Changes to a minibinder against Vibrio acyloxyacyl hydrolase

The target is acyloxyacyl hydrolase from Vibrio, possibly a single domain of it: MKNIISTFIIYFFSSSCLASTFIEIKFGGWSHHFNTKDEFNEVHEGIGLEVYSLDTNNNQVGVGYWRMKDSLNVSSDYFGLNYRYKIRINNNIEILPSVGLSYFEKGKKENGSITKHSGSSLIPSLSFNFYEKYGLDLFYVPEGSLSYSDTIFFRLSYRIIFL

The starting binder is an 88-residue miniprotein: NKAEILAKFIEYMIEAMQKFDDDDDEEDEEDDDDDDDKGGKKYFKVIEAMIEALEALEEAMKSPNDDDVTKAAERAMEILQKAIESLQ

The predicted pose of the binder on its target:
Amino acid sequence: MKNIISTFIIYFFSSSCLASTFIEIKFGGWSHHFNTKDEFNEVHEGIGLEVYSLDTNNNQVGVGYWRMKDSLNVSSDYFGLNYRYKIRINNNIEILPSVGLSYFEKGKKENGSITKHSGSSLIPSLSFNFYEKYGLDLFYVPEGSLSYSDTIFFRLSYRIIFL
Amino acid sequence: NKAEILAKFIEYMIEAMQKFDDDDDEEDEEDDDDDDDKGGKKYFKVIEAMIEALEALEEAMKSPNDDDVTKAAERAMEILQKAIESLQ
């Protein structure tokens, strides 16, 4: 699995041409779970990155990897593709509605015990970028395979542009 | 050839991120009830190392000499590896 994902990232990056690439390091990870009395871990201390090509049409397609301690305190991994449309508010602020297709391995609670499970999910998000450098990713995760309740999740990013 | 160098470095970074928690300490918090910061300190240092390594590589990519870029990538990998190892 990780060899396949690393291979996808390498091929995507090689195809995008070096002179038109940016990388966003992703970190942090905080969540809030709605409509539940269960106590979930909401501080995730994640690490990840996404690789995007620069283009002239405001469409961004990227590949990414994210790893964090999930809501059950189990190490979890996420690999996938992300599409973003860039909306420039001014010279310093971009808003990027996004949707990603992610393959995950994370914790699952079954009858009082915790195991790992895998799956795929379509994840909508909204990203903000300031000064082409500092970013914030905001995810809505409805109750389902990724979360036991409706959840808002956010993380920070740092962009490095290779020109 | 520069794209190949950067792609290999990205592969290395992903492998390093996957190993970060695998090399977690052995402790079970027997004596010291520090409630938080042990993992947080390692965490922030790894993030700083990732940023530092990529910024160094970005600067080196401006060189027209692919051998210089390769050497810079190797040094960037060492920076990241040392940061992870020093926090073990």
């Amino acid at each position: 699995m990780k060899n396949i994902i690393s291979t996808f990232i390498i091929y995507f990056f090689s195809s995008s041409c070096l002179a038109s690439t940016f990388i966003e390091i992703k970190f942090g990870g905080w969540s809030h779970h709605f409509n539940t009395k269960d106590e979930f871990n909401e501080v995730h201390e994640g690490i990840g990155l996404e690789v995007y090509s620069l283009d002239t049409n405001n469409n961004q397609v990227g590949v990414g990897y994210w790893r964090m301690k999930d809501s059950l305190n189990v190490s979890s991994d996420y690999f996938g593709l992300n599409y973003r449309y860039k909306i420039r508010i001014n010279n310093n602020i971009e808003i990027l509605p996004s949707v990603g297709l992610s393959y995950f391995e994370k914790g699952k609670k079954e009858n009082g015990s915790i195991t790992k499970h895998s799956g795929s999910s379509l994840i909508p998000s909204l990203s903000f970028n300031f000064y082409e450098k500092y970013g914030l990713d905001l995810f809505y995760v409805p109750e389902g395979s990724l979360s036991y309740s409706d959840t808002i999740f956010f993380r920070l990013s740092y962009r490095i542009i290779f020109l | 050839n520069k794209a190949e160098i950067l792609a290999k470095f990205i592969e290395y970074m992903i492998e390093a991120m996957q190993k970060f928690d695998d090399d977690d300490d052995e402790e079970d918090e027997e004596d010291d009830d520090d409630d938080d910061d042990k993992g947080g300190k390692k965490y922030f240092k790894v993030i700083e190392a990732m940023i530092e390594a990529l910024e160094a590589l970005e600067e080196a990519m401006k060189s027209p000499n692919d051998d210089d870029v390769t050497k810079a990538a190797e040094r960037a990998m060492e920076i990241l590896q040392k940061a992870i190892e020093s926090l073990q």

All structures and effects described here are computed predictions, and none has been checked by experiment.

The first candidate, I10→N + E11→K + F20→W + L57→D, is predicted to bind much worse than the start. In the binder's first helix, I10 originally rests against target I23 and E11 against target S6, while F20 and the second helix's L57 only graze the target. The candidate has no reliable pose. Polar groups in place of I10 and L57 probably suit their oily surroundings poorly, but the four changes cannot be separated.

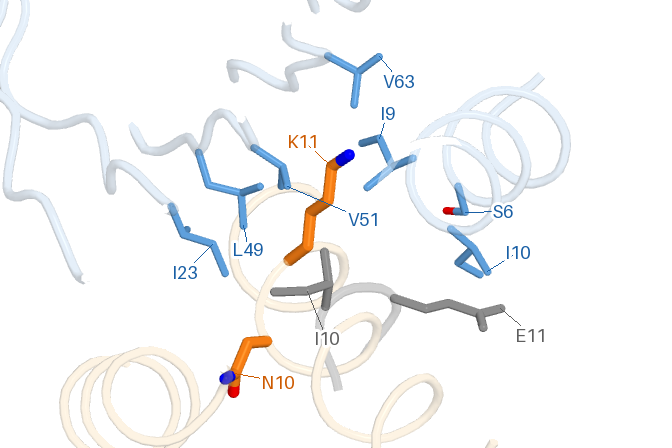
I10→N and E11→K laid onto the earlier pose near target S6, I9, I10 and I23, with old side chains gray, new ones orange and target residues blue. In every panel, a dashed line is a polar contact in that particular model; the text counts only contacts that most of the models share.

D21→E + I51→M is also predicted to bind much worse, with no dependable placement on the target. In the start, binder D21 in the first helix forms a salt bridge with target R67, and I51 in the second lies against target I25 and Y158. Glutamate keeps the charge but reaches farther, which may spoil the geometry of that bridge.

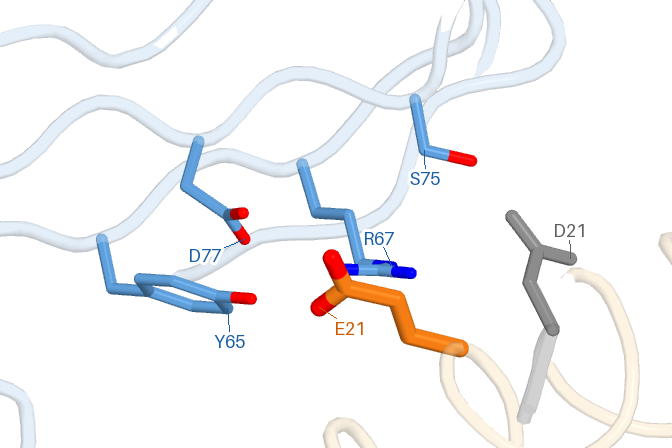
D21→E laid onto the earlier pose, beside target Y65, R67, S75 and D77.

A7→L + E55→S is predicted to diminish binding sharply. Leucine at position 7 of the first helix touches target I10, as alanine does. In the second helix, however, E55 hydrogen-bonds to target Y158 and lies against Y158 and I160, whereas the short serine hardly reaches I160. The binder shifts and loses contacts with target L49, I25 and F162, perhaps because E55 helps set its position.

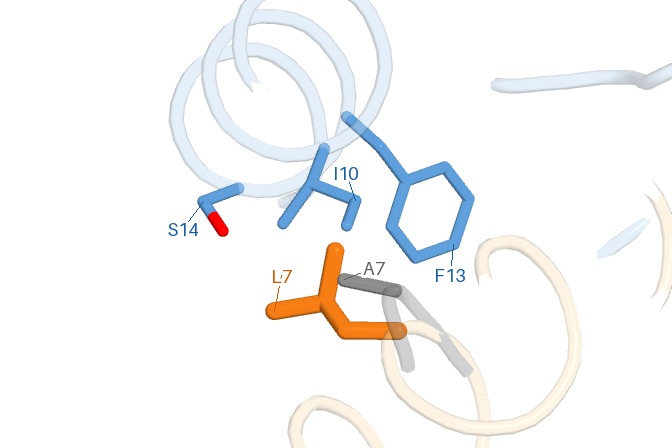
A7→L with target I10, F13 and S14.

The candidate I14→V + G40→D + I47→L + E58→Q is predicted to bind worse. Binder V14 keeps the contact with target Y65, and Q58 adds a hydrogen bond to the backbone of target I161. But D40, in the second helix, brings a negative charge near target E45, a plausible source of repulsion. Binder L47 retains target F27 while losing target I47, and binder E55 comes off target I160.

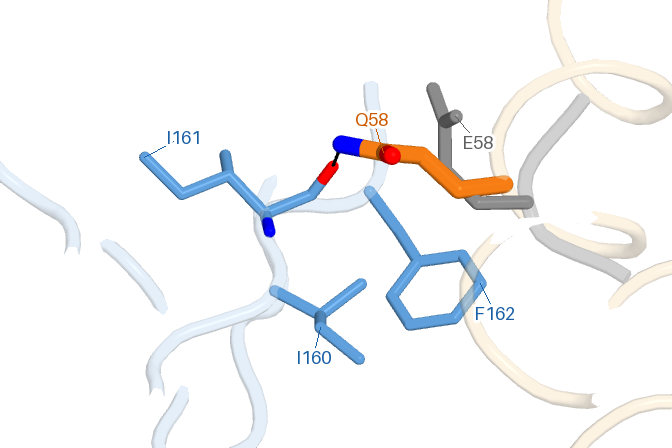
E58→Q with target I160, I161 and F162.

Y43→F + E55→K is predicted to bind far worse and yields no trustworthy pose. Binder Y43, in the second helix, normally sits against target loop residues E45 and G46 and hydrogen-bonds to the backbone of G28 and G46. Phenylalanine lacks the hydroxyl for such bonds, and lysine cannot accept a hydrogen bond from target Y158 as E55 can. Either loss could matter.

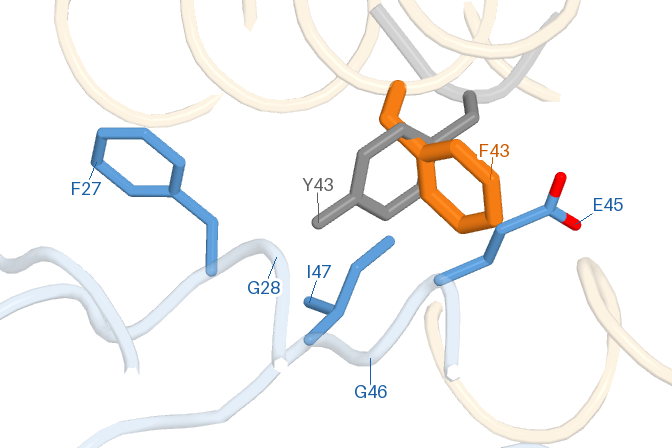
Y43→F with target F27, G28, E45, G46 and I47.

E11→L + E58→Q is predicted to boost binding. Where binder E11 meets only target S6, leucine also reaches I5 and I9, a hydrophobic stretch of target helix that should prefer it to a carboxylate. Q58 stays against target I160 and F162, and its amide, able to donate as well as accept, again bonds to the I161 backbone. Binder I10 gains target V51, while A7 leaves target I10. Both changes are carried forward, making this the best design so far.

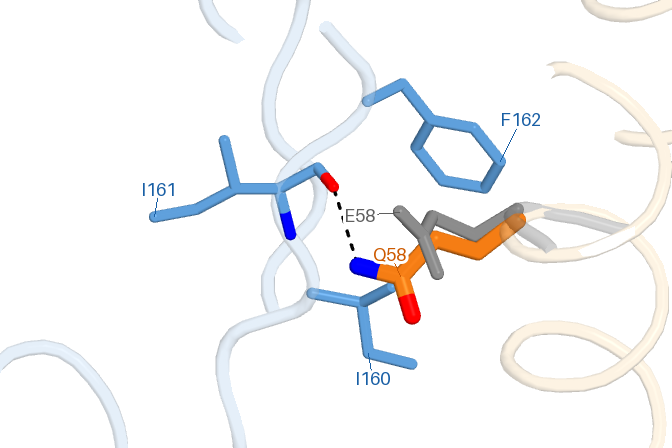
E58→Q beside target I160, I161 and F162.

Against that design, L54→M + E55→F is predicted to bind much worse. Methionine keeps the leucine's neighbours, target I23, I25, I160 and F162, in the middle of the second helix's contact face. F55 leans on target Y158 but gives up the hydrogen bond and the I160 contact. Binder F20 gains target I47, while binder I10 and D21 lose packing against target L49 and R67. The missing hydrogen bond is a recurring suspect, though never removed alone.

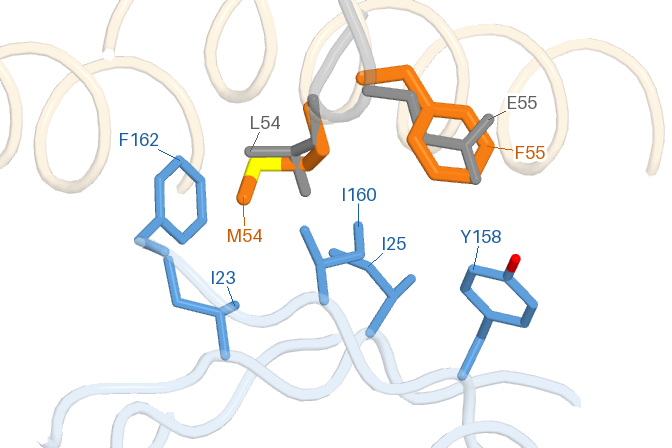
L54→M and E55→F among target I23, I25, Y158, I160 and F162.

L6→M + Q58→F is predicted to diminish binding greatly, leaving the pose uncertain. Binder L6, early in the first helix, had been nestled against target F13, T21 and F162. Phenylalanine at 58 cannot make the backbone bond to target I161, and flexible methionine may fill the L6 site less snugly. Both act near target F162, and either could be responsible.

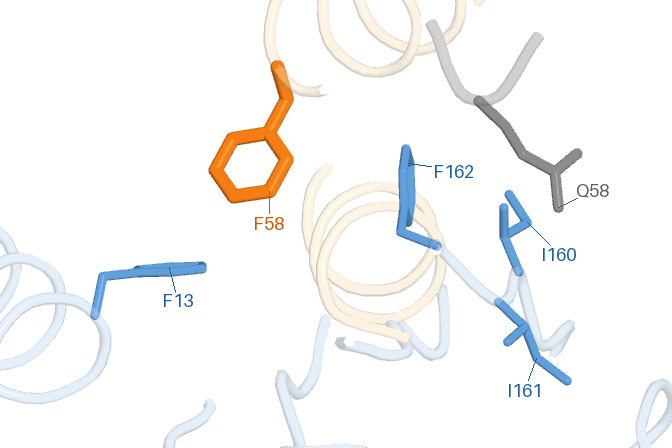
Q58→F laid onto the earlier pose, near target F13, I160, I161 and F162.

A7→Y + M17→F is predicted to bind worse. On the first helix, tyrosine extends the alanine's contact with target F13 to I9 and I10, and F17 covers the same target residues as methionine: I47, G48, L49 and Y65. The contacts alone do not explain the decline; rigid rings may simply be too bulky here.

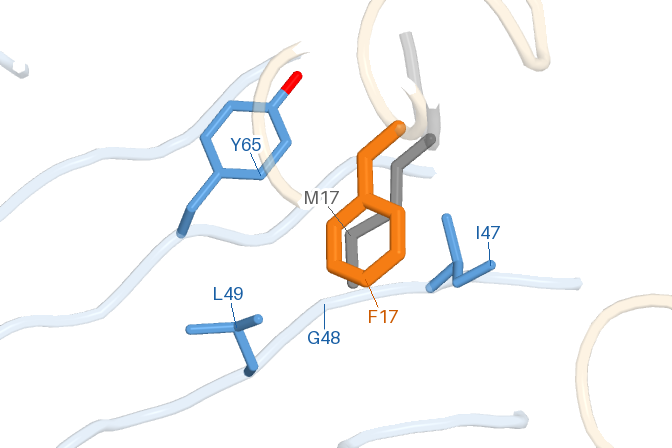
M17→F with target I47, G48, L49 and Y65.

D25→L + I51→M is predicted to bind about as well as the best design so far and is not adopted. Neither residue at binder position 25 holds a steady contact. M51 adds target I25 and F27 to the isoleucine's contact with Y158, while elsewhere binder F20 gains target I47 and binder I10 loses L49. Methionine thus seems tolerable at 51, which points toward D21→E in the earlier pairing, although the background differs.

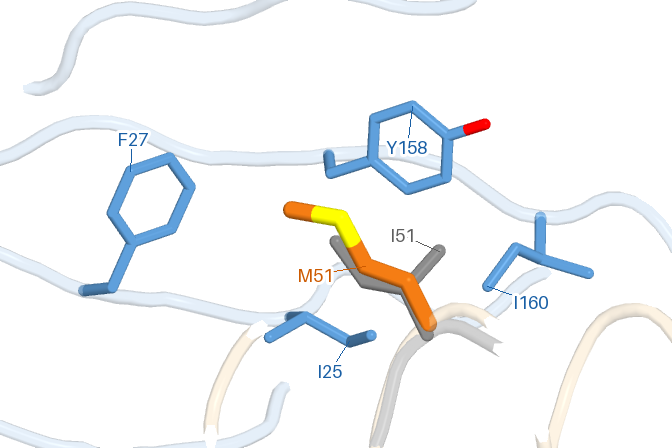
I51→M with target I25, F27, Y158 and I160.

A3→Q + E4→M + I47→V + L57→V is predicted to bind better. Near the start of the first helix, Q3 only brushes target F13, like the alanine, and M4 lightly touches target I10 and S14, where glutamate had no stable partner. In the second helix, V47 keeps target F27 but lets go of target I47, and V57 draws back from target F162. These contacts offer no clear reason for the gain. All four changes are carried forward in the new best design so far.

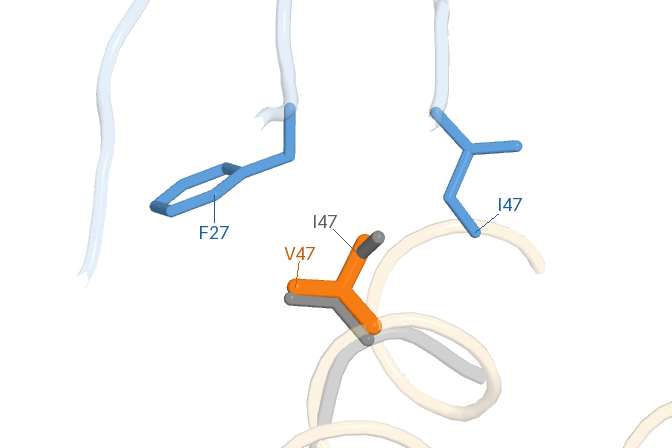
Binder I47→V with target F27 and I47.

Q18→E + E52→K leaves predicted binding essentially unchanged. In the first helix, E18 preserves the glutamine's contact with target Y65 and its backbone hydrogen bond to R67, and adds a salt bridge with target K2. Binder position 52 has no lasting contact either way. The new charge pair may barely repay the cost of shedding water, and the candidate is set aside.

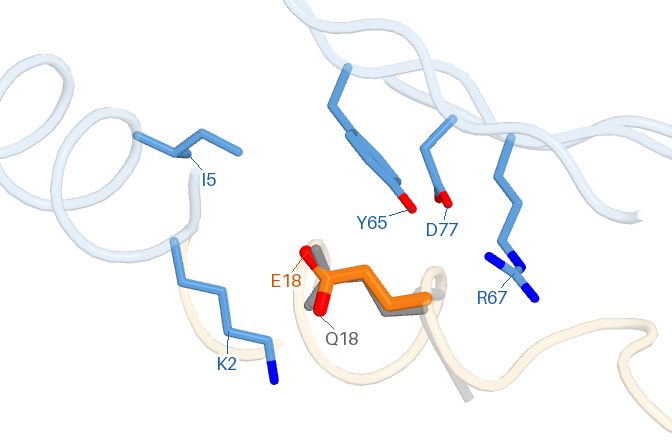
Q18→E with target K2, I5, Y65, R67 and D77.

I10→V + D37→E is likewise predicted to make little difference and is not kept. Binder V10 stays on target L49 and trades I23 for I9 and F13, while position 37 remains off the interface. Binder M4 and E55 gain packing on target I10 and Y158, and M50 loses target I25. This hydrophobic site appears to accept a smaller branched side chain.

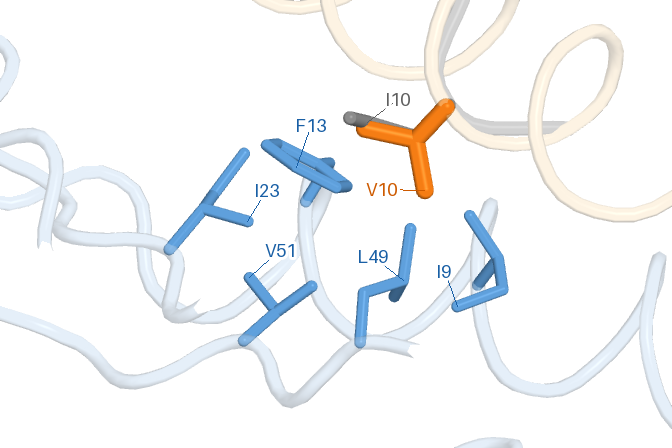
Binder I10→V with target I9, F13, I23, L49 and V51.

Q18→F + Q58→R is predicted to diminish binding. F18 spreads over target M1, K2, I5 and Y65, but the backbone hydrogen bond to R67 disappears. R58 still lies along target I160 and F162 without the glutamine's bond to I161. The added packing, including binder Q3 on target L18, apparently fails to make up for the lost polar links.

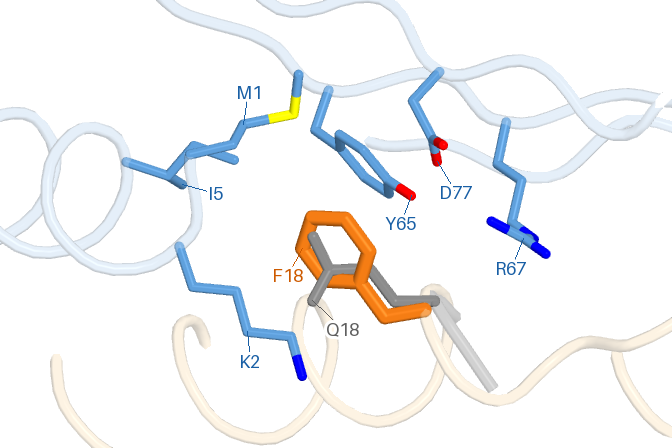
Q18→F with target M1, K2, I5, Y65, R67 and D77.

I14→V + L54→R is predicted to bind far worse, and no convincing pose emerges. In the best design so far, binder I14 bridges the target's helix (I5, I9) and strands (L49, Y65), and L54 sits among target I23, I25, I160 and F162. Forcing a long, charged arginine into that nonpolar cluster is the likelier problem, though shortening I14 may contribute.

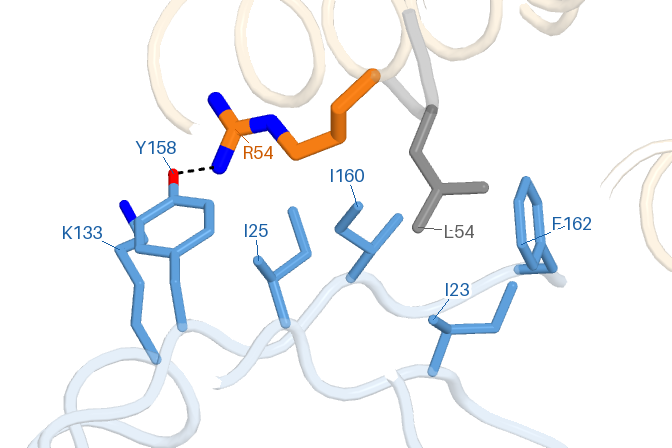
L54→R laid onto the earlier pose, near target I23, I25, Y158, I160 and F162.

L6→M + L11→D is predicted to diminish binding severely. Binder L6 had rested on target F13 and F162, and L11 on target I5, S6, I9 and I10; neither replacement finds a steady partner. The binder moves, and its A7, I10 and I14 lose contacts too. Aspartate is probably a poor match for the hydrophobic target helix, but L6→M has now featured in two large predicted drops and may share the blame.

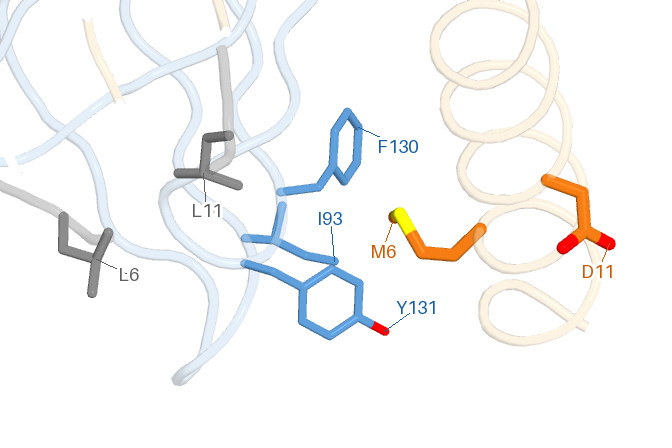
L6→M and L11→D, with the old binder laid onto the new pose near target I93, F130 and Y131.

M4→L + M17→Q + Y43→M + I51→L is predicted to bind much worse, with no settled pose. Glutamine would put a polar amide where binder M17 covers target I47, G48, L49 and Y65. Methionine lacks the hydroxyl that Y43 can offer the backbone of target G28 and G46. These look costlier than the conservative swaps at 4, a marginal contact, and 51, beside target I25 and Y158, but none is isolated.

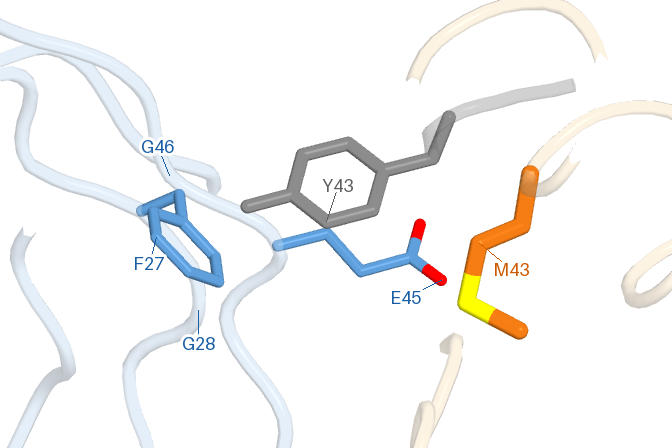
Y43→M laid onto the earlier pose, near target F27, G28, E45 and G46.

G39→S + M50→F is predicted to boost binding. Position 39 in the binder's second helix has no persistent contact before or after. F50 stays against target I47 but drops the methionine's contact with target I25. The contacts do not account for the gain, though serine may steady the helix relative to glycine, or the ring may fill space better. Both changes are kept.

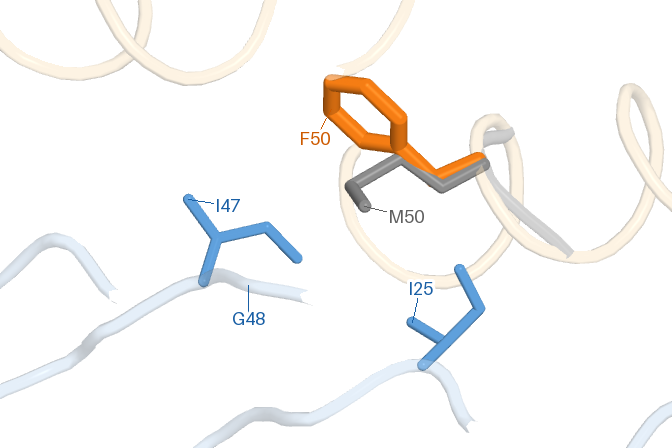
M50→F with target I25, I47 and G48.

That candidate is the best design overall, with a confidently modelled interface, and is predicted to bind far better than the start. It carries A3→Q + E4→M + E11→L + G39→S + I47→V + M50→F + L57→V + E58→Q.

Its sequence is: NKQMILAKFILYMIEAMQKFDDDDDEEDEEDDDDDDDKSGKKYFKVVEAFIEALEAVQEAMKSPNDDDVTKAAERAMEILQKAIESLQ

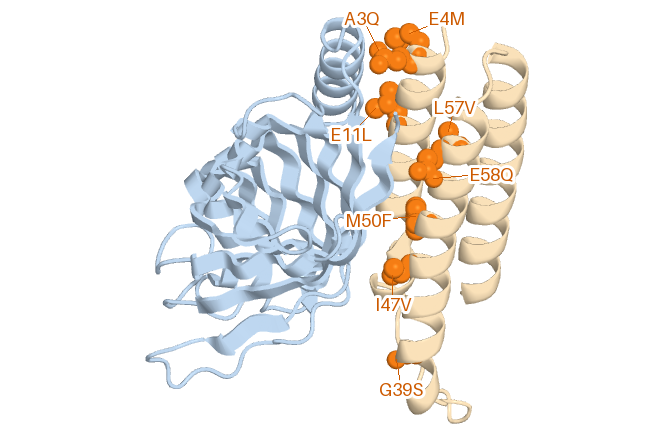
The whole final complex, with the target pale blue, the binder pale orange and side chains that differ from the start as orange spheres.

For this target, the predictions favor two helices with a hydrophobic face and well-placed polar groups around it. On the binder's first helix, L6, A7, I10, L11 and I14 meet the hydrophobic side of the target's helix and the nearby strands, and M13 and M17 cover target L49. Aliphatic side chains suit these sites, with leucine favored at 11, a small residue at 7 and valine tolerated at 10. On the second helix, V47, F50, I51 and L54 cover target F27, I47, I25, I23 and I160. Methionine appears acceptable at 51, while 54 is best left as leucine.

The favored polar links are binder Y43 to the backbone of target G28 and G46, E55 to target Y158, Q58 to the backbone of target I161, and Q18 and D21 to target R67. In the final model, binder E15 also pairs with target K2, and D24 and D25 with target K69.

The predictions argue against charged or polar side chains within the hydrophobic face, an acid near target E45, larger rings at binder positions 7 and 17, and replacements that forfeit those hydrogen bonds. Even mild swaps at binder positions 6, 14 and 21 warrant caution. Because every change was made alongside others, these preferences are inferences, and extra contacts alone do not reliably improve predicted binding.